Mutating an antibody Fv against nucleoid-associated protein HY524_01085

The target is nucleoid-associated protein HY524_01085 from Berkelbacteria bacterium: MAGMFDQAKALLKAKKVQSELAKTEIEANGGDGLVTVIFTADLKLKSIVIDPSLLAPDEKLTLERLLKESITQALQQAQQIAAEKTKTVMQELGVRIPGL

Starting Fv, with heavy (H:) and light (L:) chains each numbered sequentially: VH: EVQLLESGGGLVQPGGSLRLSCAASGFTFSKTVMSWVRQAPGKGLEWVSSIRQSGSSTYYADSVKGRFTISRDNSKNTLYLQMNSLRAEDTAVYYCARIVYPNWGNTNEEPVWGQGTTVTVSS VL: QAVLTQPASLSASPGASASLTCTLRSGILVKYRYIYWYQQKPGSPPQYLLRYESDSDKQQGSGVPSRFSGSKDASANAGILLISGLQSEDEADYYCMIHRNRRAVFGGGTKLTVL

Here is the predicted structure of the unmutated complex.
């Protein structure tokens, strides 16, 4: 009885955290506003905005670099936020987090 | 040596129109993104609009979109702001500004502000 | 929810240091952004002070004394303008700015008083 109740409460907390991650947006930019990317903290790419000046053929390498930088930056931050928000729930479930 | 000189401000009734001008000198105007920034009496700075080097792309604050039109004449080194359907809350000093974007090909030029021109919307 | 938040006022003594903060909205990272700083005295247009992205990518405005410097506090998601050796002429309004989605966004400004 008590063990099932504790498991149900932990599952509800985990679902709540997952919902919060899906609503948490991380905006990164490249080239001081030429490229903007938004991820949610559940690691989904929400949007990309590219300045039209980067759509010329001779701007291909610049566009690729700015996209790579901004996507990497946003993904790293989303991973950090997700780790921080799930850390407490994992500890309450008795999941050991190595090095913590 | 870099100079931005605004003109065209004045007193206008609500619903009226004004056209601001900004004469630029001392830099390559046609290669520079230009902006209008305003400051209401006793308030902070509010970005109003920006225009790309060729004039092909324009950007507006939500508070002025649909009422204001930014434009430029690169042959005359002049920036314009056409302001229509003016409201009391548009009362401000309007600054012509060069906002430097480091990765836009003008990375070594620093921001420069004009002296401003005053627009008063009052009946 | 403001994009950039600055304290409305700050006071400091002559010769001391002032640390002016510019906090970005949650989810808009201070990391990898240029933070621009402007000084404005009463009756005058703003004057460019500096911009800061990192110690390897920064710019001091022409004629701006080295006692003005930029930095960031990543844990607070904030840009910082440090003014050391405060002088009475440093009393002014200070604005931060970023570029976002092809728009310029200003903070609300901080009035620095030198007592």
């Amino acid at each position: 009885m008590a063990g099932m109740f504790d498991q149900a409460k932990a599952l509800l907390k985990a679902k709540k955290v997952q919902s919060e991650l899906a609503k948490t947006e991380i905006e990164a930019n490249g080239g001081d506003g030429l490229v903007t990317v938004i991820f949610t903290a559940d690691l989904k790419l929400k949007s990309i905005v590219i300045d039209p000046s980067l759509l010329a053929p001779d701007e291909k390498l610049t566009l690729e670099r700015l996209l790579k930088e901004s996507i990497t930056q946003a993904l790293q931050q989303a991973q950090q936020i997700a780790a921080e928000k799930t850390k407490t729930v994992m500890q309450e479930l008795g999941v050991r987090i190595p090095g913590l | 040596e870099v100079q931005l000189l605004e003109s065209g401000g004045g007193l206008v009734q609500p619903g009226g129109s004004l056209r601001l001008s900004c004469a630029a000198s001392g830099f390559t105007f046609s290669k520079t993104v230009m902006s209008w920034v305003r400051q209401a009496p006793g308030k902070g700075l509010e970005w109003v609009s920006s225009i790309r080097q060729s004039g092909s792309s324009t950007y507006y604050a939500d508070s002025v979109k649909g009422r204001f039109t930014i434009s430029r004449d690169n042959s005359k080194n002049t920036l314009y702001l056409q302001m229509n359907s003016l409201r009391a809350e548009d009362t401000a000093v309007y600054y012509c500004a060069r906002i430097v974007y480091p990765n836009w090909g003008n990375t070594n030029e620093e921001p420069v502000w004009g002296q401003g021109t005053t627009v008063t919307v009052s009946s | 929810q403001a994009v950039l938040t600055q304290p409305a006022s700050l006071s400091a003594s002559p010769g001391a240091s002032a640390s002016l903060t510019c906090t970005l909205r949650s989810g808009i990272l201070v990391k990898y952004r240029y933070i621009y700083w402007y000084q404005q005295k009463p009756g005058s247009p703003p004057q460019y002070l500096l911009r800061y992205e990192s110690d390897s990518d920064k710019q001091q405005g022409s004629g701006v004394p080295s006692r003005f410097s930029g930095s960031k506090d990543a844990s607070a998601n904030a840009g910082i303008l440090l003014i050391s050796g405060l002088q009475s002429e440093d009393e002014a309004d200070y604005y931060c700015m970023i570029h976002r989605n092809r728009r310029a966004v200003f903070g609300g400004g901080t009035k620095l008083t030198v007592l």

All structures and binding changes here are computed predictions, not measurements.

1. The predicted affinity of the L:R33N variant comes out far behind that of the starting design. In CDR-L1, L:R33 forms a salt bridge with target E27 and rests against target N29. Asparagine is shorter and neutral, and the variant cannot be placed reliably on the target. In this particular sequence, the remaining contacts apparently cannot make up for the change.

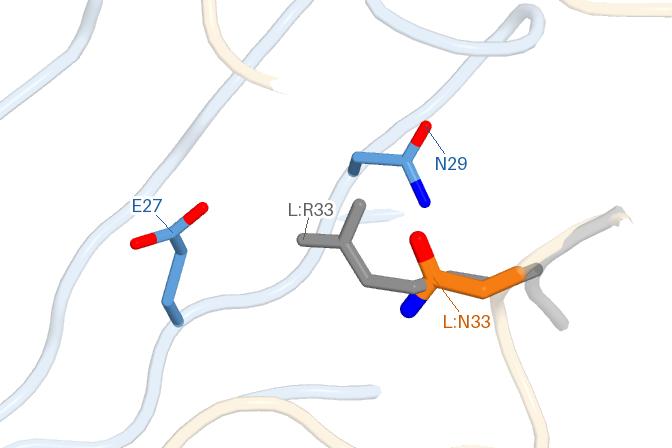
L:R33N overlaid on the earlier pose, with the old side chain in gray, the new one in orange, and target E27 and N29 in blue. Each close-up shows one of several predicted models, with close polar atoms joined by dashes; some don't hold up in repeat predictions, and the text doesn't count them.

2. When H:W104P is modeled, the complex is destabilized. This CDR-H3 tryptophan lies against target L34, and with proline there is no clear binding mode. Proline removes a broad hydrophobic surface and restricts the backbone, and either could be responsible.

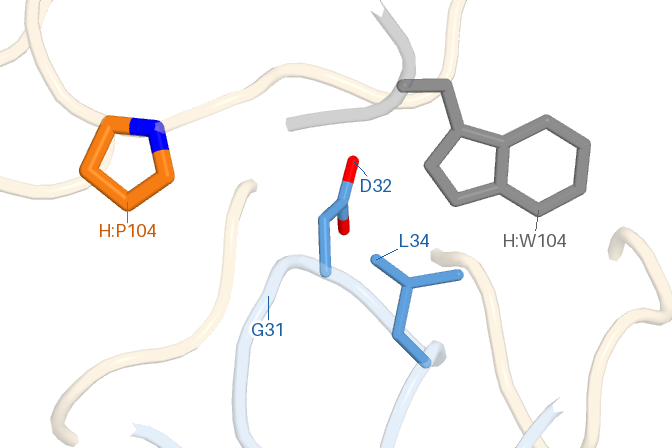
H:W104P overlaid on the earlier pose, near target G31, D32 and L34.

3. The sequence containing L:Y32L is predicted to bind more tightly, and it becomes the current lead. The CDR-L1 tyrosine contacts Q73 on a target helix, whereas leucine reaches both Q73 and E69, a turn away. L:I28 also gains contact with target E27. The smaller, branched side chain may fit better against the aliphatic parts of those helix residues and let the loop settle.

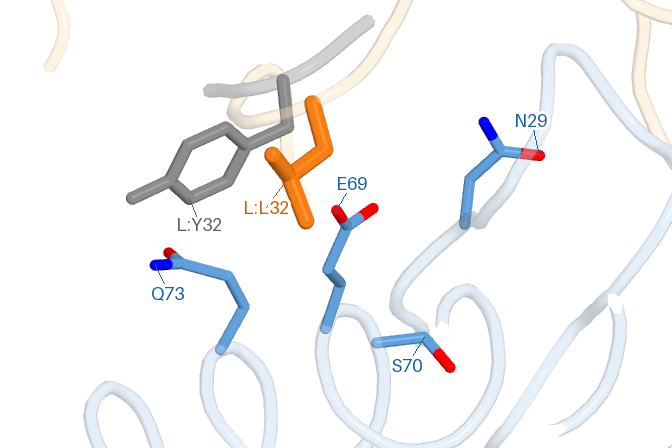
L:Y32L with target N29, E69, S70 and Q73.

4. Should H:W104K and L:K31N be made together, recognition of the target is expected to deteriorate sharply. In the current lead, H:W104 covers target L34, while L:K31 in CDR-L1 only grazes target Q73. The double mutant has no dependable pose. Lysine seems a poor substitute for an aromatic ring beside leucine, but the two effects cannot be separated.

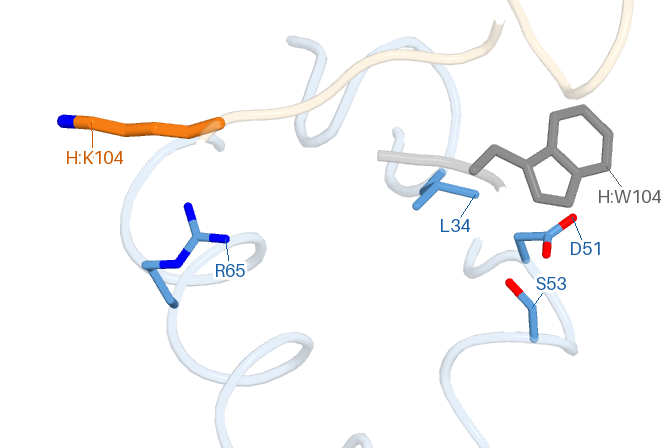
H:W104K overlaid on the earlier pose, with target L34, D51, S53 and R65.

5. Set against the current lead, L:G27V comes out far behind in predicted affinity. This CDR-L1 glycine makes a backbone-to-backbone hydrogen bond with E27 on a target strand, and the valine variant's placement is uncertain. Backbone pairing needs a close approach, which a beta-branched side chain could obstruct.

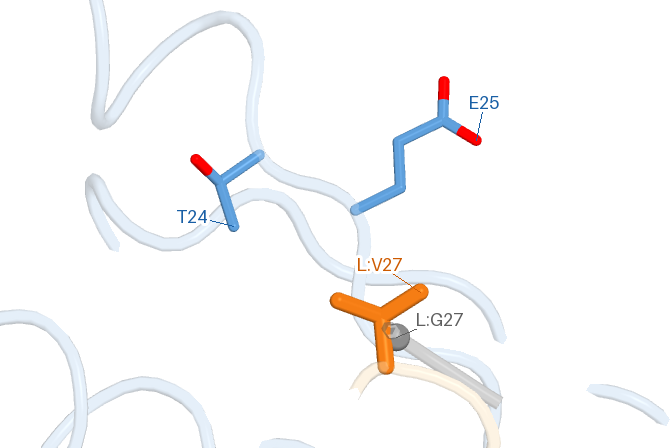
L:G27V beside target T24 and E25.

6. Modeling H:W104P with L:L29N strongly destabilizes the complex, leaving no convincing pose. The proline again removes the ring that sits on target L34. In CDR-L1, L:L29 nestles against target I26 and Q77 while its backbone bonds to that of target E27. Polar asparagine probably suits that spot poorly, although its share of the loss is not isolated.

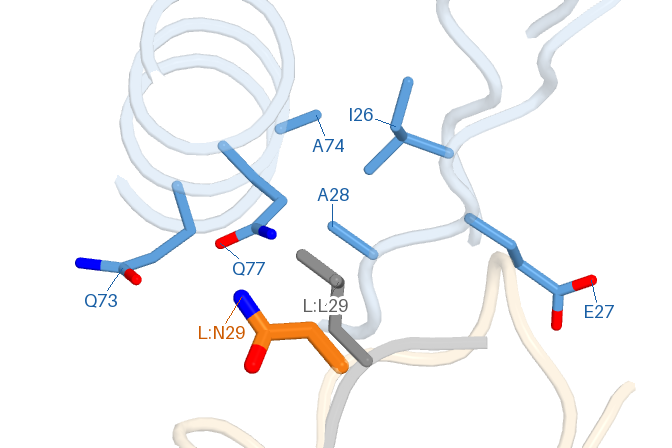
L:L29N overlaid on the earlier pose, among target I26, E27, A28, Q73, A74 and Q77.

7. The sequence containing L:G27A is predicted to bind much more loosely. Alanine keeps the backbone hydrogen bond to target E27, but L:L32 loses touch with target E69. Taken with the valine result, this suggests that the loop depends on glycine's small size or backbone freedom, and that even a methyl group disturbs its seating.

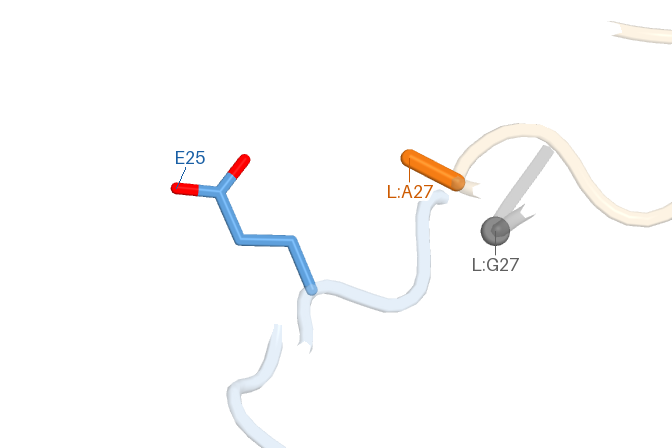
L:G27A beside target E25.

8. With L:Y36N, recognition is expected to deteriorate. The CDR-L1 tyrosine both hydrogen-bonds to and leans on D32 in a target loop, while asparagine makes no lasting contact. An amide can form hydrogen bonds too, so the likely problem is its shorter reach, along with the missing ring.

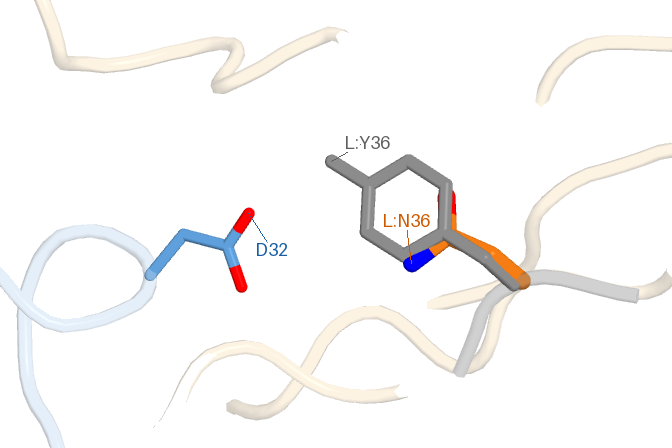
L:Y36N with target D32.

9. The computed affinity of L:R100L falls far behind the current lead's. This CDR-L3 arginine forms a salt bridge with target E27, and the leucine variant finds no well-defined pose. Leucine offers the carboxylate neither a countercharge nor a hydrogen bond, which plausibly explains the loss.

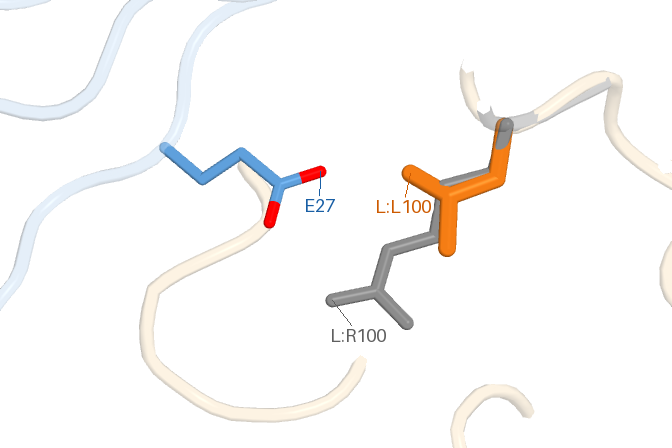
L:R100L overlaid on the earlier pose, near target E27.

10. When H:N103Q and L:L29K are modeled together, the complex is greatly destabilized and its geometry becomes uncertain. In the current lead, H:N103 of CDR-H3 touches target G31, and L:L29 sits on target I26 and Q77 and pairs with the E27 backbone. A charge beside isoleucine is a reasonable suspect, in keeping with round 6, but the longer glutamine could also contribute.

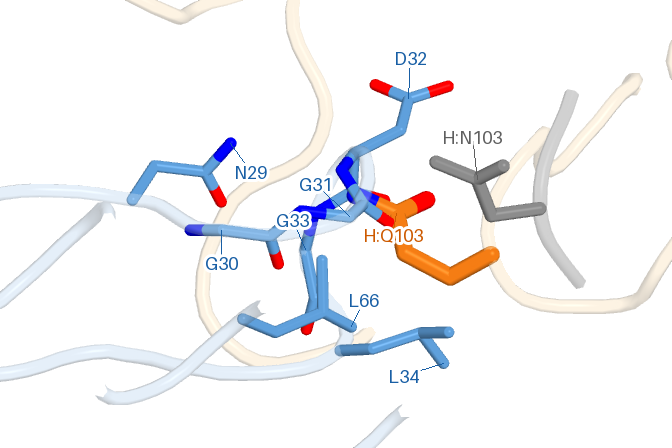
H:N103Q overlaid on the earlier pose, with target N29 through L34 and L66.

11. L:R33N, now made on the sequence carrying L:Y32L, is predicted to tighten binding and joins the current lead. The salt bridge to target E27 goes, asparagine only brushes target N29, and L:R102 loses its packing against target D51. These contacts do not explain the gain. The only difference from round 1 is the adjacent leucine, so what suits L:33 appears to depend on L:32, perhaps through loop shape.

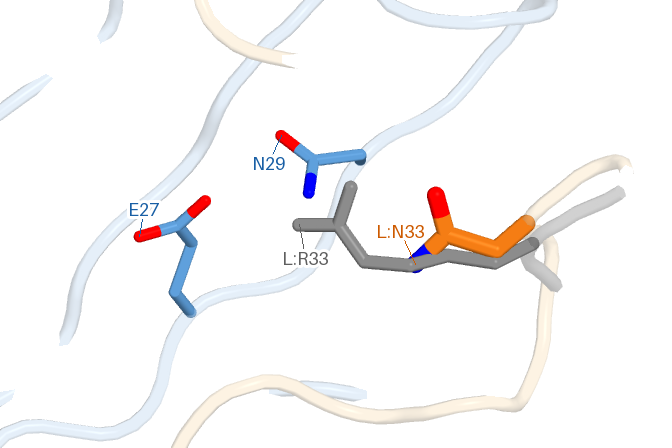
L:R33N with target E27 and N29.

12. Should H:N106H be made, recognition is expected to stay about the same. Neither asparagine nor histidine at this CDR-H3 position keeps contact with the target, which fits the neutral result. The mutation is not kept.

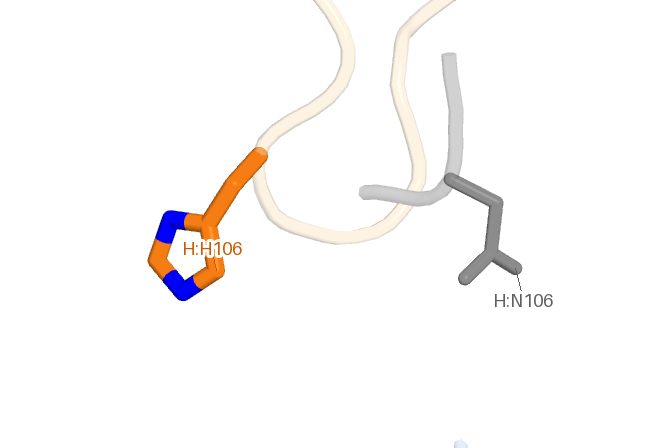
H:N106H with the old binder overlaid on the new pose and no target residue close enough to show.

13. The H:T32Y variant comes out about even with the current lead in predicted affinity. The CDR-H1 threonine has no consistent partner on the target, and even the much larger tyrosine finds none. Threonine stays.

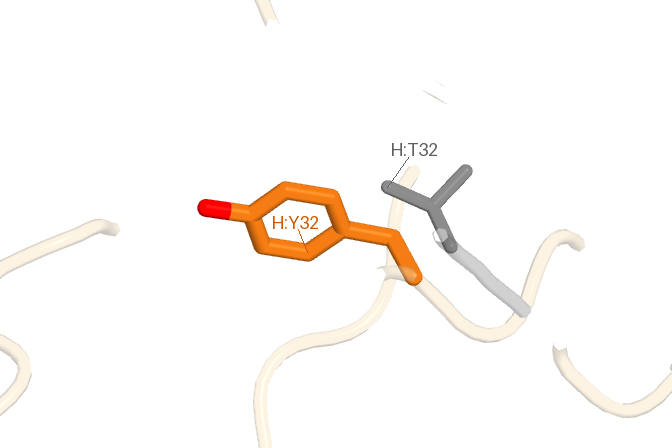
H:T32Y, with no target residue near enough to draw.

14. When L:K31S is modeled, the complex is strongly destabilized. In the current lead, the lysine lies against target Q73. Serine instead hydrogen-bonds to target Q77, while H:R52 gains a hydrogen bond to target S53 and L:R102 regains target D51. However, L:L29 loses a contact it now has with target Q73. Packing around Q73 may therefore matter more than the added contacts.

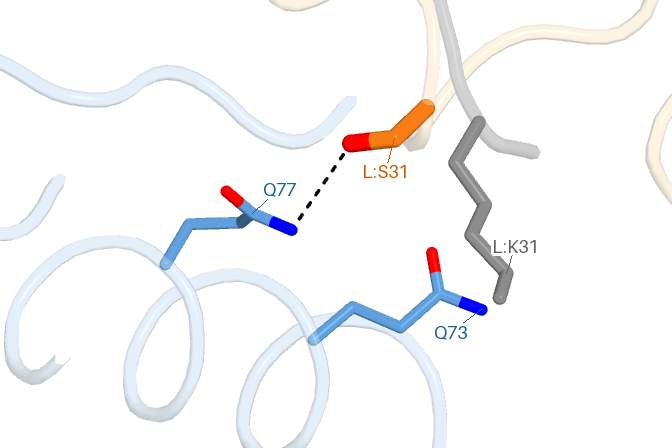
L:K31S with target Q73 and Q77.

15. The sequence containing L:N101G is predicted to bind far more loosely. The CDR-L3 asparagine hydrogen-bonds to T36 on a target strand, and glycine trades that for a backbone bond with target G33. Losing the side chain and making the loop more flexible could both be costly.

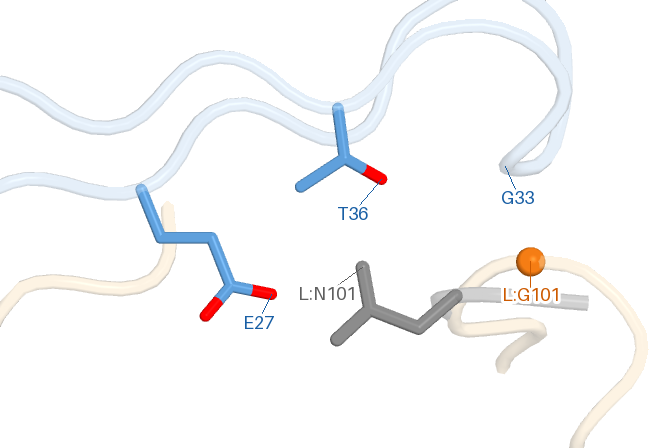
L:N101G with target E27, G33 and T36.

16. With L:K31T, recognition is expected to deteriorate severely. The lysine that rests on target Q73 is gone, and no reliable pose emerges. Serine and threonine are both short and neutral, so lysine's length, its charge near an acidic surface, or both seem to matter.

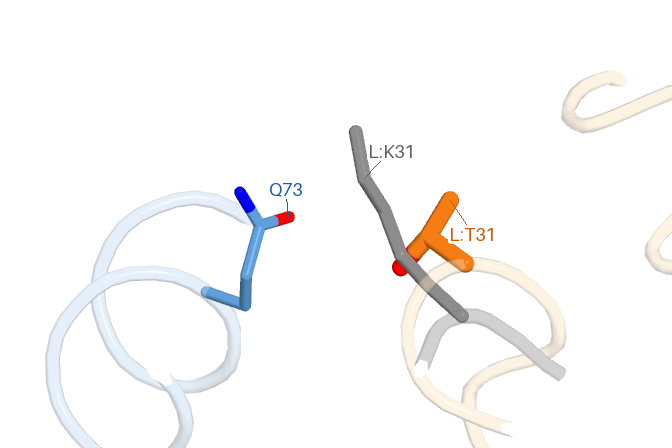
L:K31T beside target Q73.

17. The variant combining H:R52S and H:N103M comes out ahead in predicted affinity and becomes the current lead. Serine gives up the CDR-H2 salt bridge to target D51 and has no stable contact of its own. H:N103 no longer holds a steady contact by this stage, whereas methionine reaches L66 on a target helix. H:Y101 also settles against target D32 and L34, and H:W104 against target S53. A flexible hydrophobic side chain suits leucine, and removing the arginine may give CDR-H3 room, but neither mutation can be credited alone.

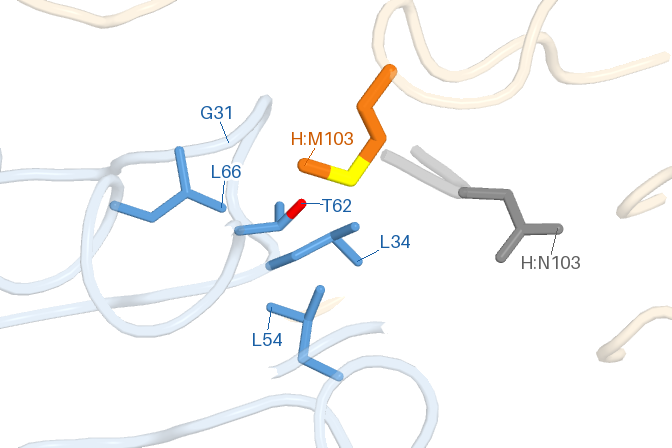
H:N103M with the old binder overlaid on the new pose, among target G31, L34, L54, T62 and L66.

The best design overall carries L:Y32L, L:R33N, H:R52S and H:N103M. It is predicted to bind far better than the start, with a confidently modeled interface.

Its sequence is: VH: EVQLLESGGGLVQPGGSLRLSCAASGFTFSKTVMSWVRQAPGKGLEWVSSISQSGSSTYYADSVKGRFTISRDNSKNTLYLQMNSLRAEDTAVYYCARIVYPMWGNTNEEPVWGQGTTVTVSS VL: QAVLTQPASLSASPGASASLTCTLRSGILVKLNYIYWYQQKPGSPPQYLLRYESDSDKQQGSGVPSRFSGSKDASANAGILLISGLQSEDEADYYCMIHRNRRAVFGGGTKLTVL

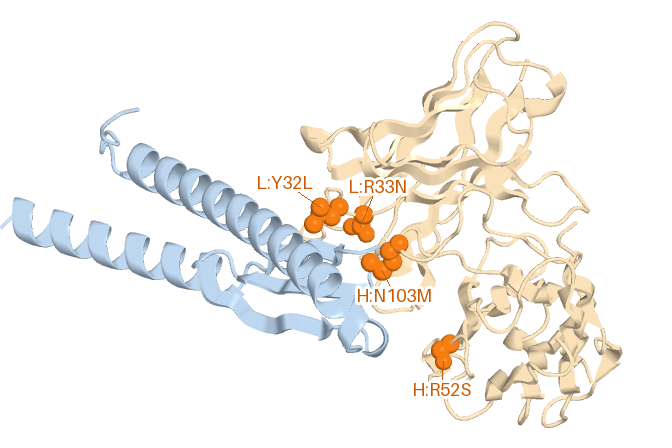
The whole final complex, with the target in pale blue, the binder in pale orange, and side chains that differ from the start as orange spheres.

So what does this target want? Along its E27 strand and the nearby helix, the predictions favor a closely seated CDR-L1. That means glycine at L:27, backbone bonds from L:G27 and L:L29 to target E27, and aliphatic side chains at L:28, L:29 and L:32. Lysine is preferred at L:31, although it is not among the final contacts. Asparagine at L:33 is favored with leucine at L:32 and strongly disfavored with tyrosine there.

The target's acidic residues are matched by polar or basic partners. L:R100 pairs with target E27, L:R102 pairs with target D51, and L:Y36 and L:H99 hydrogen-bond to target D32. Asparagine is favored over glycine at L:101, even though its bond in the final model is to the backbone of target G33. Around target L34 and L66, the predictions favor large hydrophobic side chains in CDR-H3: H:Y101, H:W104 and H:M103, the last tested only alongside H:S52.

The predictions argue against adding a side chain at L:27, putting short polar residues at L:31 or L:36, swapping the L:100 arginine for leucine, or placing proline at H:104. Polar or charged residues at L:29 and lysine at H:104 also look unfavorable, though that evidence comes only from paired mutations.